The target was a YopX protein domain-containing protein from Spirochaetales, and the sequence used may be just one domain of it. Its site combined a strand surface, a helix near the C-terminus, the loop joining them and a patch nearer the N-terminus.

Target sequence: MNEIIEMKTPDKSYSKSECLKYQGVTVFNDVSQKPCDGQYMVSDTIVRFRNGLLHGGKAPDGLDIPAYETETGHTEYFENGFLHRVNGPAVISDWGDWEEWWNEGELILIRARSSLKTELEKKENS

The starting design, a helical minibinder of 71 residues: DEVERIIRLARELAAERGEDDPRSVIRYVVRYLFEDGDEESLRRAAAALKEQFDEIPEYADELFAEFLRRR

Here is the predicted structure of the unmutated complex.
């Protein structure tokens, strides 16, 4: 079980957009007043930092660890404060139907595996 | 118009899913237009989204530029 420490974050409005705002930004723990380091739980979202920068690193078995992951499986991978992943997408959303590849904070490509057109048009008809 | 309709529907679906943040709304608009949106619709959608969401205009630009490259 990973360590959980209260951190300085926006309330529940802290979101996927906030991760973009924090690229390259040092985040400080409200309690210790030191740069966030390690794993934190914010509501139902796990966020990971190294020396104040978003960073997941690698597990002992070499698998990439996301720096941001929600209860529903939305994940984002950061290296030293920037969206980054070599061996796969750095952002995975919509249960795998949406993927983004990033290199050191620059978007390389996106993949959308299915359309939302039918679902969105159902809402208009209801 | 059509672009405004698509954005409205995307916001409603995002809110229903608890994802009413700008990135999720933009994602849903892109996923609506993914298979059959033309270049003009994509440009209009990007412009409208940037006007509505001041927070991440570069993200929207990058997503739509990448999407256009694939076509």
């Amino acid at each position: 079980m990973n360590e959980i420490i209260e951190m300085k974050t926006p309330d529940k409005s802290y979101s996927k957009s906030e991760c973009l705002k924090y690229q390259g930004v040092t985040v400080f723990n409200d309690v210790s007043q030191k740069p966030c380091d390690g794993q934190y739980m914010v509501s139902d979202t796990i966020v990971r930092f190294r020396n104040g920068l978003l960073h997941g690193g690698k597990a002992p078995d070499g698998l990439d660890i996301p720096a941001y992951e929600t209860e529903t499986g939305h994940t984002e991978y950061f290296e030293n404060g920037f969206l980054h992943r070599v061996n796969g997408p750095a952002v995975i959303s919509d249960w795998g139907d949406w993927e983004e590849w990033w290199n050191e904070g620059e978007l390389i490509l996106i993949r959308a595996r299915s359309s939302l057109k039918t679902e969105l048009e159902k809402k208009e008809n209801s | 118009d059509e672009v405004e309709r698509i954005i409205r529907l995307a916001r409603e679906l995002a809110a229903e899913r608890g994802e009413d943040d700008p990135r999720s709304v933009i994602r849903y608009v892109v996923r609506y237009l993914f298979e059959d949106g033309d270049e003009e619709s994509l440009r209009r959608a990007a412009a409208a989204l940037k006007e509505q969401f001041d927070e991440i205009p570069e993200y929207a630009d990058e997503l739509f530029a990448e999407f256009l490259r694939r076509r």

No binding was measured: every structure was predicted, and every outcome was inferred from those predictions.

At the start, binder helix 1 lay against the target helix around L120 and E124. Helix 2 reached target W98 and the loop from S114 to L116, while helix 4 covered strand residues including W102 and I110. Each variant was made from the running best and compared with it, and its edits were carried forward only if it ranked better.

## Variant 1: E66Y

E66Y, in binder helix 4, was predicted to be tolerated, with no real change in rank. The glutamate had rested against target L109 and I110. Tyrosine kept those contacts, reached L107 and hydrogen-bonded to the I110 backbone. However, binder E19 lost its salt bridge to target K16 as binder D20 gained one, and binder R23 left K16, so gains and losses may have cancelled. The starting design remained the running best.

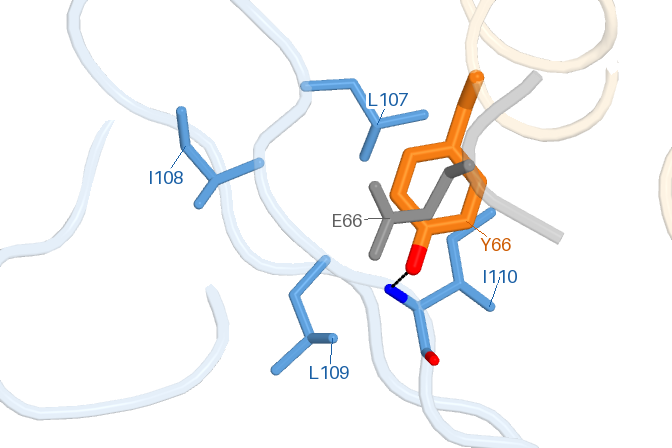
E66Y beside target L107 to I110, with the old side chain in gray, the new one in orange and target residues in blue. Throughout, dashed lines are the polar contacts of just the one model drawn; the discussion ignores those that don't recur across predictions.

## Variant 2: F34M and R70Q

F34M in helix 2 and R70Q in helix 4 together ranked better. Phenylalanine had touched target A112, whereas the flexible methionine also reached S114 and S115. Glutamine preserved the arginine's hydrogen bond to the target I110 backbone and settled against L109 and I110. Either closer fit could have helped, and both edits entered the running best.

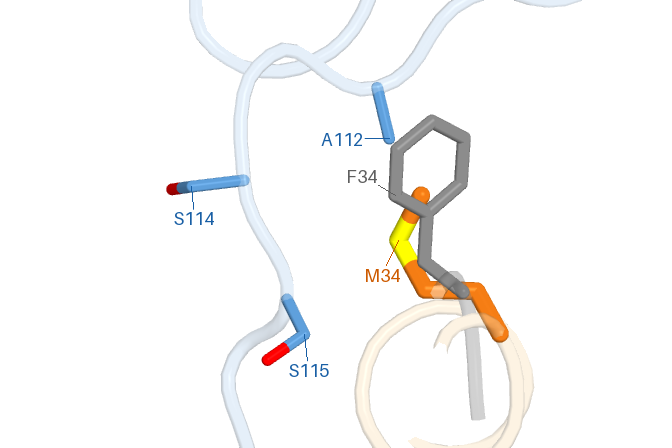
F34M with target A112, S114 and S115.

## Variant 3: E12Y and Y59R

The pairing of E12Y in helix 1 with Y59R in helix 4 ranked far worse. Binder E12 had made no consistent target contact, but Y59 had lain against target E100 and hydrogen-bonded to it. The variant could not be placed reliably on the target, so its contacts were unknown. Losing the tyrosine was a plausible cause, though E12Y could not be excluded.

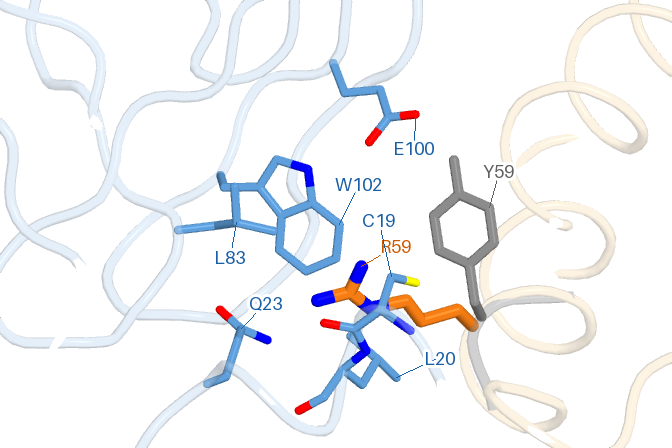
Y59R, laid onto the earlier design's pose, near target L20, E100 and W102.

## Variant 4: R31H

R31H, in helix 2, was predicted to be damaging. Arginine had formed salt bridges with target D94 and D97 and hydrogen bonds with the backbone at S114 and L116. Histidine still touched target W98 and L116, and added A112 and a hydrogen bond to the R113 backbone, but lost the original polar links. Shorter and mostly neutral, it probably could not serve the aspartates and the loop at once.

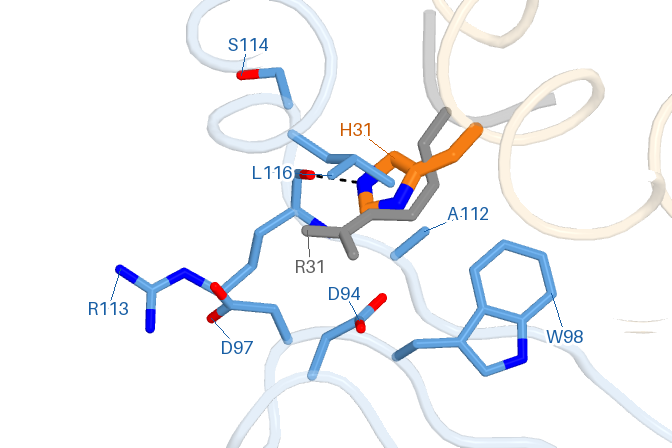
R31H among target D94, D97, W98, R113, S114 and L116.

## Variant 5: R23I and I56N

With R23I in helix 2 and I56N in a loop, the design was inferior by the score. Binder R23 had paired with target E76, whereas isoleucine only grazed S17 and L20. Binder I56 had held no stable contact in the running best, and asparagine merely brushed target L20. The missing salt bridge was a likely cost, but neither edit was tested alone.

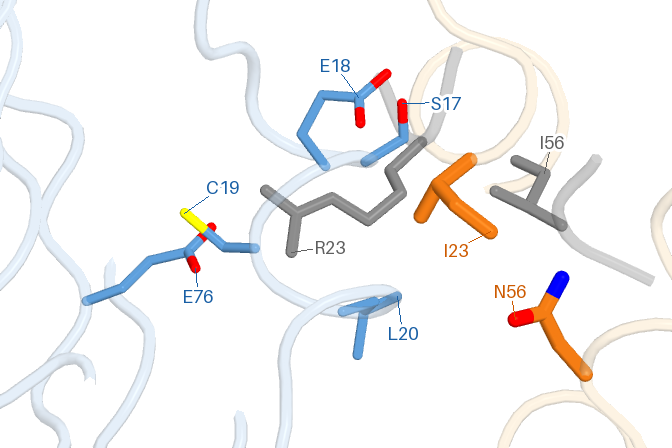
R23I and I56N near target S17, L20 and E76.

## Variant 6: R17E

Reversing a charge in helix 1 with R17E ranked worse. Arginine had formed salt bridges to target D94 and E119, while glutamate made no lasting contact. The hydrogen bond from binder Y32 to target E121 also disappeared. These acidic neighbours presumably favored a positive side chain over another carboxylate.

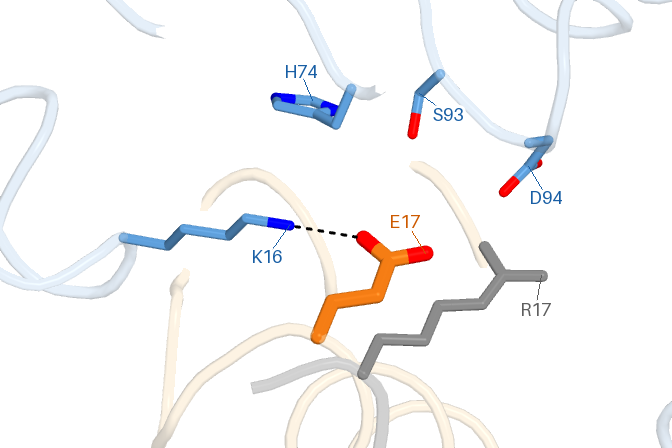
R17E, with the old binder laid onto the new pose, near target K16, H74, S93 and D94.

## Variant 7: S41T

S41T, in helix 3, was superior by the score. Neither serine nor threonine made regular contact with the target, although binder R27 gained a salt bridge to target E100. The added methyl group may have acted through the binder's own fold, but the contacts offered no direct explanation. T41 joined the running best.

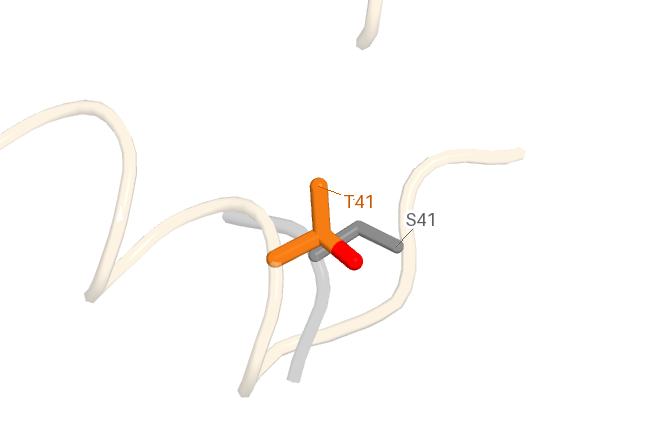
S41T, with no target residue near enough to be drawn.

## Variant 8: R5F

R5F, in helix 1, was predicted to be severely damaging. Arginine had paired with E121 and E124 on the target helix, and phenylalanine found no stable partner there. An aromatic ring cannot form salt bridges, so the edit probably released an electrostatic anchor at this end of the interface.

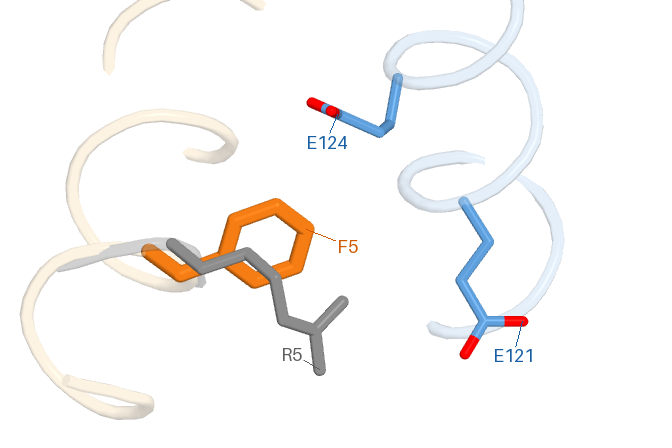
R5F beside target E121 and E124.

## Variant 9: R31N and Q70M

Combining R31N in helix 2 with Q70M in helix 4 ranked far worse. Asparagine still hydrogen-bonded to the target backbone at S114 and L116, but lost the arginine's contact with W98 and its salt bridge to D94. Methionine only skimmed target I110, giving up the glutamine's backbone hydrogen bond there and its contact with L109. Both edits shed interactions, so the cost could not be assigned to one.

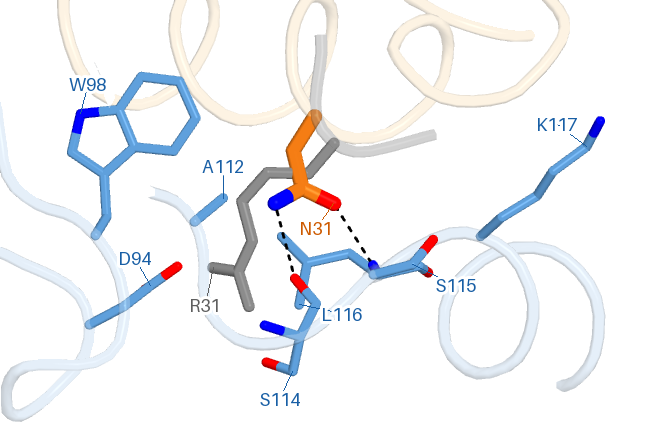
R31N among target D94, W98, S114, S115 and L116.

## Variant 10: Y32W

The design carrying Y32W in helix 2 ranked worse. Tryptophan lay against target K117, L120 and E121 as tyrosine had, but the hydrogen bond to E121 vanished. Binder L9 also lost contact with target L120. This suggested that aromatic bulk was insufficient, and that the tyrosine's hydroxyl or particular shape mattered.

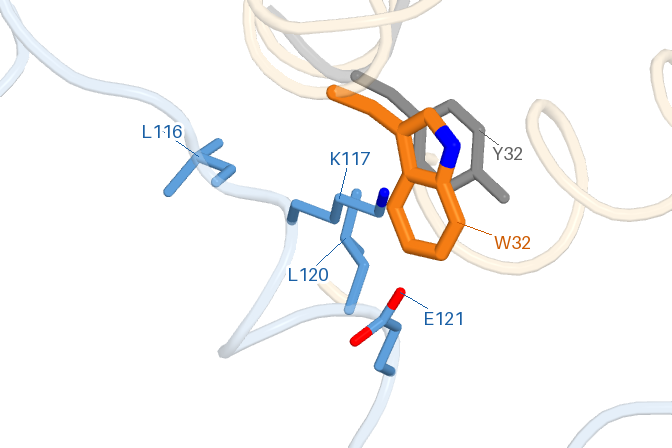
Y32W against target K117, L120 and E121.

## Variant 11: E66Q

E66Q, in helix 4, was predicted to be advantageous. Glutamine retained the glutamate's contacts with target L107, L109 and I110, added I108 and hydrogen-bonded to its backbone, a bond that binder R69 gave up. An amide can donate a hydrogen bond where a carboxylate cannot. Since tyrosine had also been uncharged and had bonded to the strand without benefit, the exact fit probably mattered. Q66 became part of the running best.

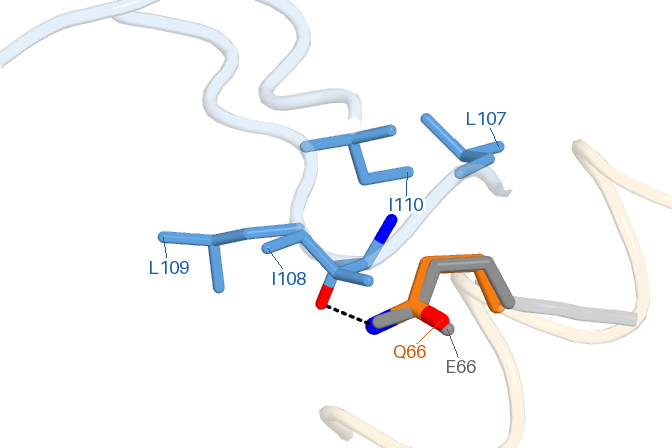
E66Q along target L107 to I110.

## Variant 12: R31H and E62R

Together, R31H in helix 2 and E62R in helix 4 were inferior by the score. Binder E62 had only brushed target L107, whereas R62 reached W102, hydrogen-bonded to the G105 backbone and paired with E106. Histidine at 31 kept the bond to the target S114 backbone but lost the D94 salt bridge and the other loop hydrogen bonds. Those losses apparently outweighed any gain at 62.

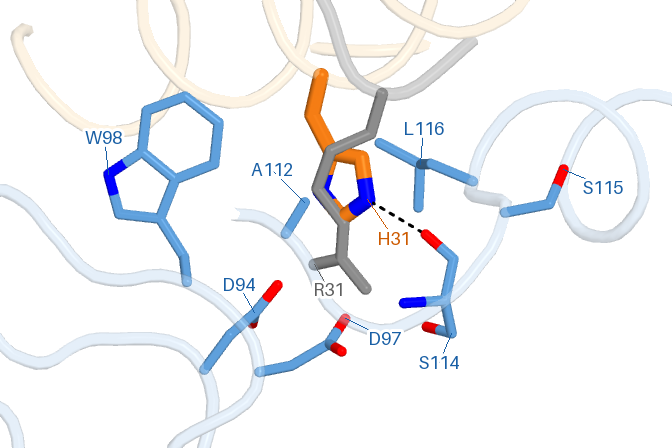
R31H near target D94, W98, A112, S114 and L116.

## Variant 13: D21E and E55N

The loop edits D21E and E55N ranked worse as a pair. Lengthening binder D21 to glutamate left a negative charge near target E76, so any repulsion persisted. Binder E55 had rested against target K21, while asparagine made only glancing contact with E18. Either edit could have been responsible.

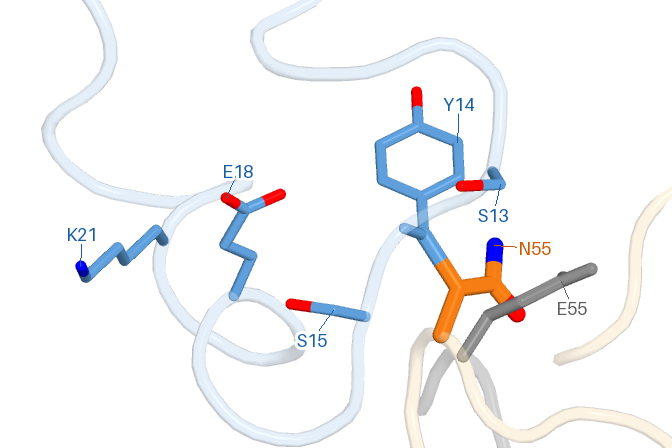
E55N near target E18 and K21.

## Variant 14: A15E and E62R

A15E in helix 1 with E62R in helix 4 left the rank essentially unchanged. Binder position 15 stayed clear of the target with either residue. R62 again exchanged a faint contact with target L107 for W102 and the G105 backbone, this time without the E106 salt bridge. The added contacts brought no net predicted benefit, and the running best stayed as it was.

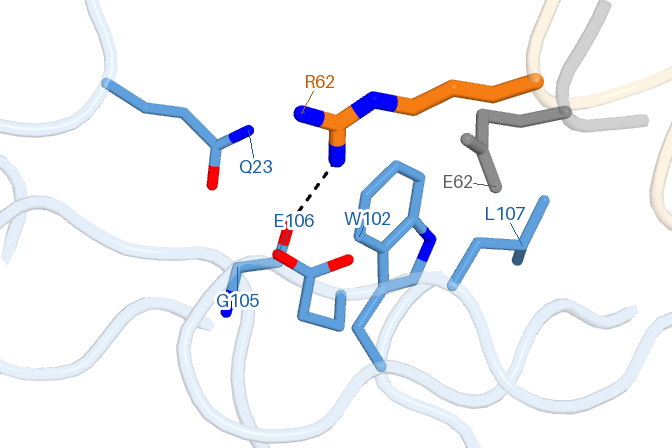
E62R near target W102, G105, E106 and L107.

## Variant 15: Y32R and F67M

Y32R in helix 2 and F67M in helix 4 were jointly predicted to be damaging. Arginine kept target L120 and formed a salt bridge with E124, but abandoned K117 and E121. Methionine scarcely reached target I110, which phenylalanine had covered, and binder R31 lost its pairing with target D94. The new salt bridge seemed a poor exchange for what the aromatic residues had supplied.

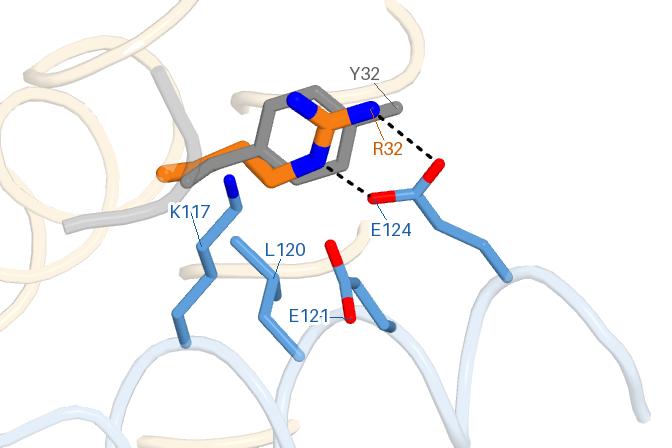
Y32R with target K117, L120, E121 and E124.

## Variant 16: R31H

Made alone on the updated running best, R31H again ranked worse. Histidine retained target W98, A112, L116 and the S114 backbone bond, but lost the D94 salt bridge and the remaining loop hydrogen bonds. Binder M34 and E35 both left target S115. This edit was thus sufficient to account for the decline in variant 12.

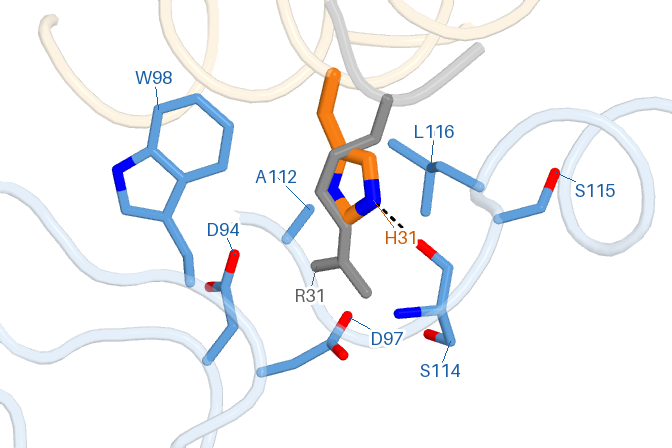
R31H between target D94, W98 and the loop from S114 to L116.

## Variant 17: D21W

D21W, in a binder loop, was inferior by the score. It removed the negative charge near target E76, but the tryptophan only grazed target Y68. Farther away, binder Q66 lost contact with target I108, and Q70 with L109. The bulky ring may have shifted the pose, although the local contacts did not explain the result.

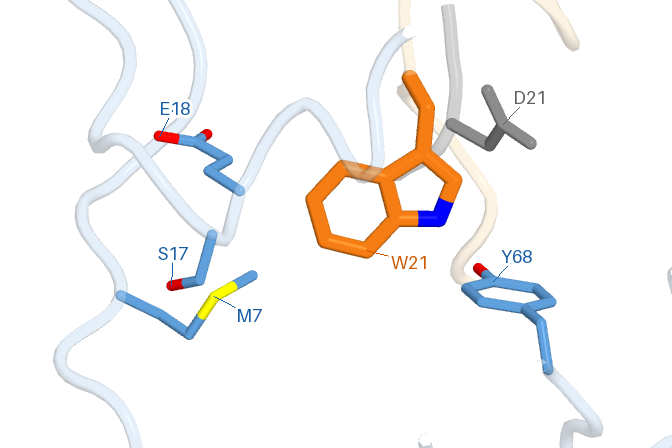
D21W near target M7, S17, E18 and Y68.

## Variant 18: A15E and R31H

A15E in helix 1 combined with R31H in helix 2 ranked worse. Binder position 15 again stayed out of the interface. Histidine once more lost the salt bridge to target D94 and most of the loop hydrogen bonding. Because R31H had ranked worse alone, it was the likelier cause.

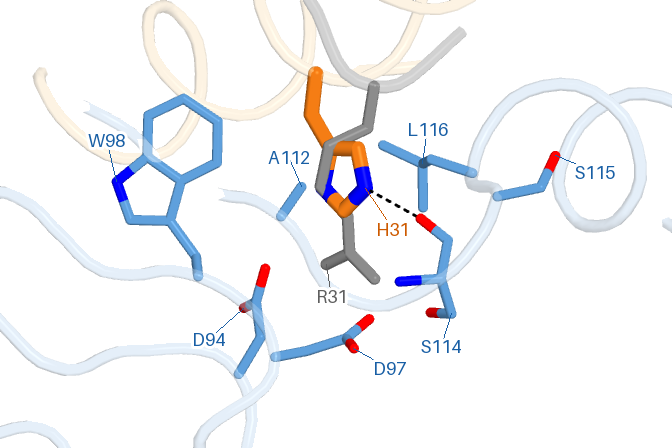
R31H with target D94, W98, A112, S114 and L116.

## Variant 19: Y32K

For Y32K, in helix 2, the predicted damage was large. Lysine touched only target L120, losing the tyrosine's contact with K117 and its hydrogen bond to E121. The neighbouring binder R31 also lost backbone bonds to target S115 and L116. Every replacement at 32 had forfeited the E121 bond, and lysine's narrow chain probably filled the space poorly as well.

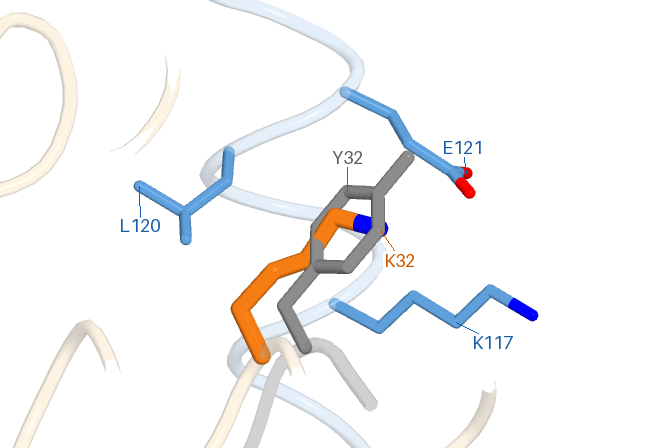
Y32K beside target K117, L120 and E121.

## The final design

The best design overall was variant 11, carrying F34M, S41T, E66Q and R70Q. It ranked far better than the start, and its interface was predicted with confidence.

Final sequence: DEVERIIRLARELAAERGEDDPRSVIRYVVRYLMEDGDEETLRRAAAALKEQFDEIPEYADELFAQFLRQR

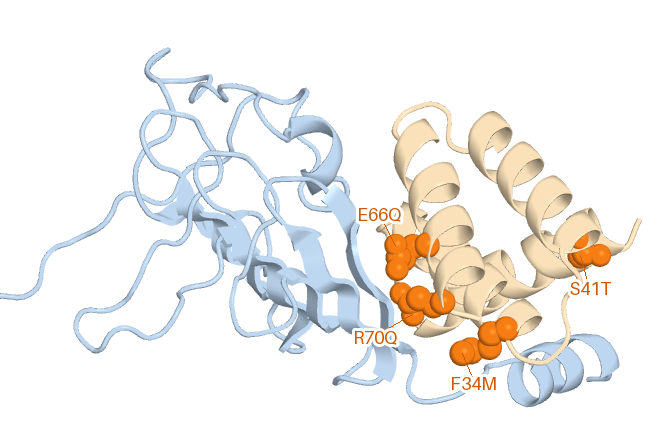
The final complex, with the target in pale blue, the binder in pale orange and side chains that differ from the start as orange spheres.

## What the target wanted

The predictions favored positive binder residues facing the target's acidic groups: R5 at E124, R17 at E119 and, less certainly, R23 at E76. Binder R31 had the most consistent support, its long, charged side chain reaching target D94 while lying against W98 and bonding to the S114 loop. Position 32 favored tyrosine, which fitted against the target helix and hydrogen-bonded to E121.

Along the target strand from L107 to I110, the predictions favored neutral amides that could lie close and bond to the backbone, as binder Q66 and Q70 did. Flexible M34 fitted beside the target loop, and aromatic Y59 and F67 covered the strand surface, although positions 34, 59, 67 and 70 were tested only in pairs. T41 was favored for reasons the interface did not reveal.

The predictions argued against shortening R31, removing the positive charge at 5 or reversing it at 17, replacing Y32 with a larger ring or a basic chain, and placing tryptophan at 21. Added contacts were not enough to improve the rank, especially when an existing polar anchor was lost.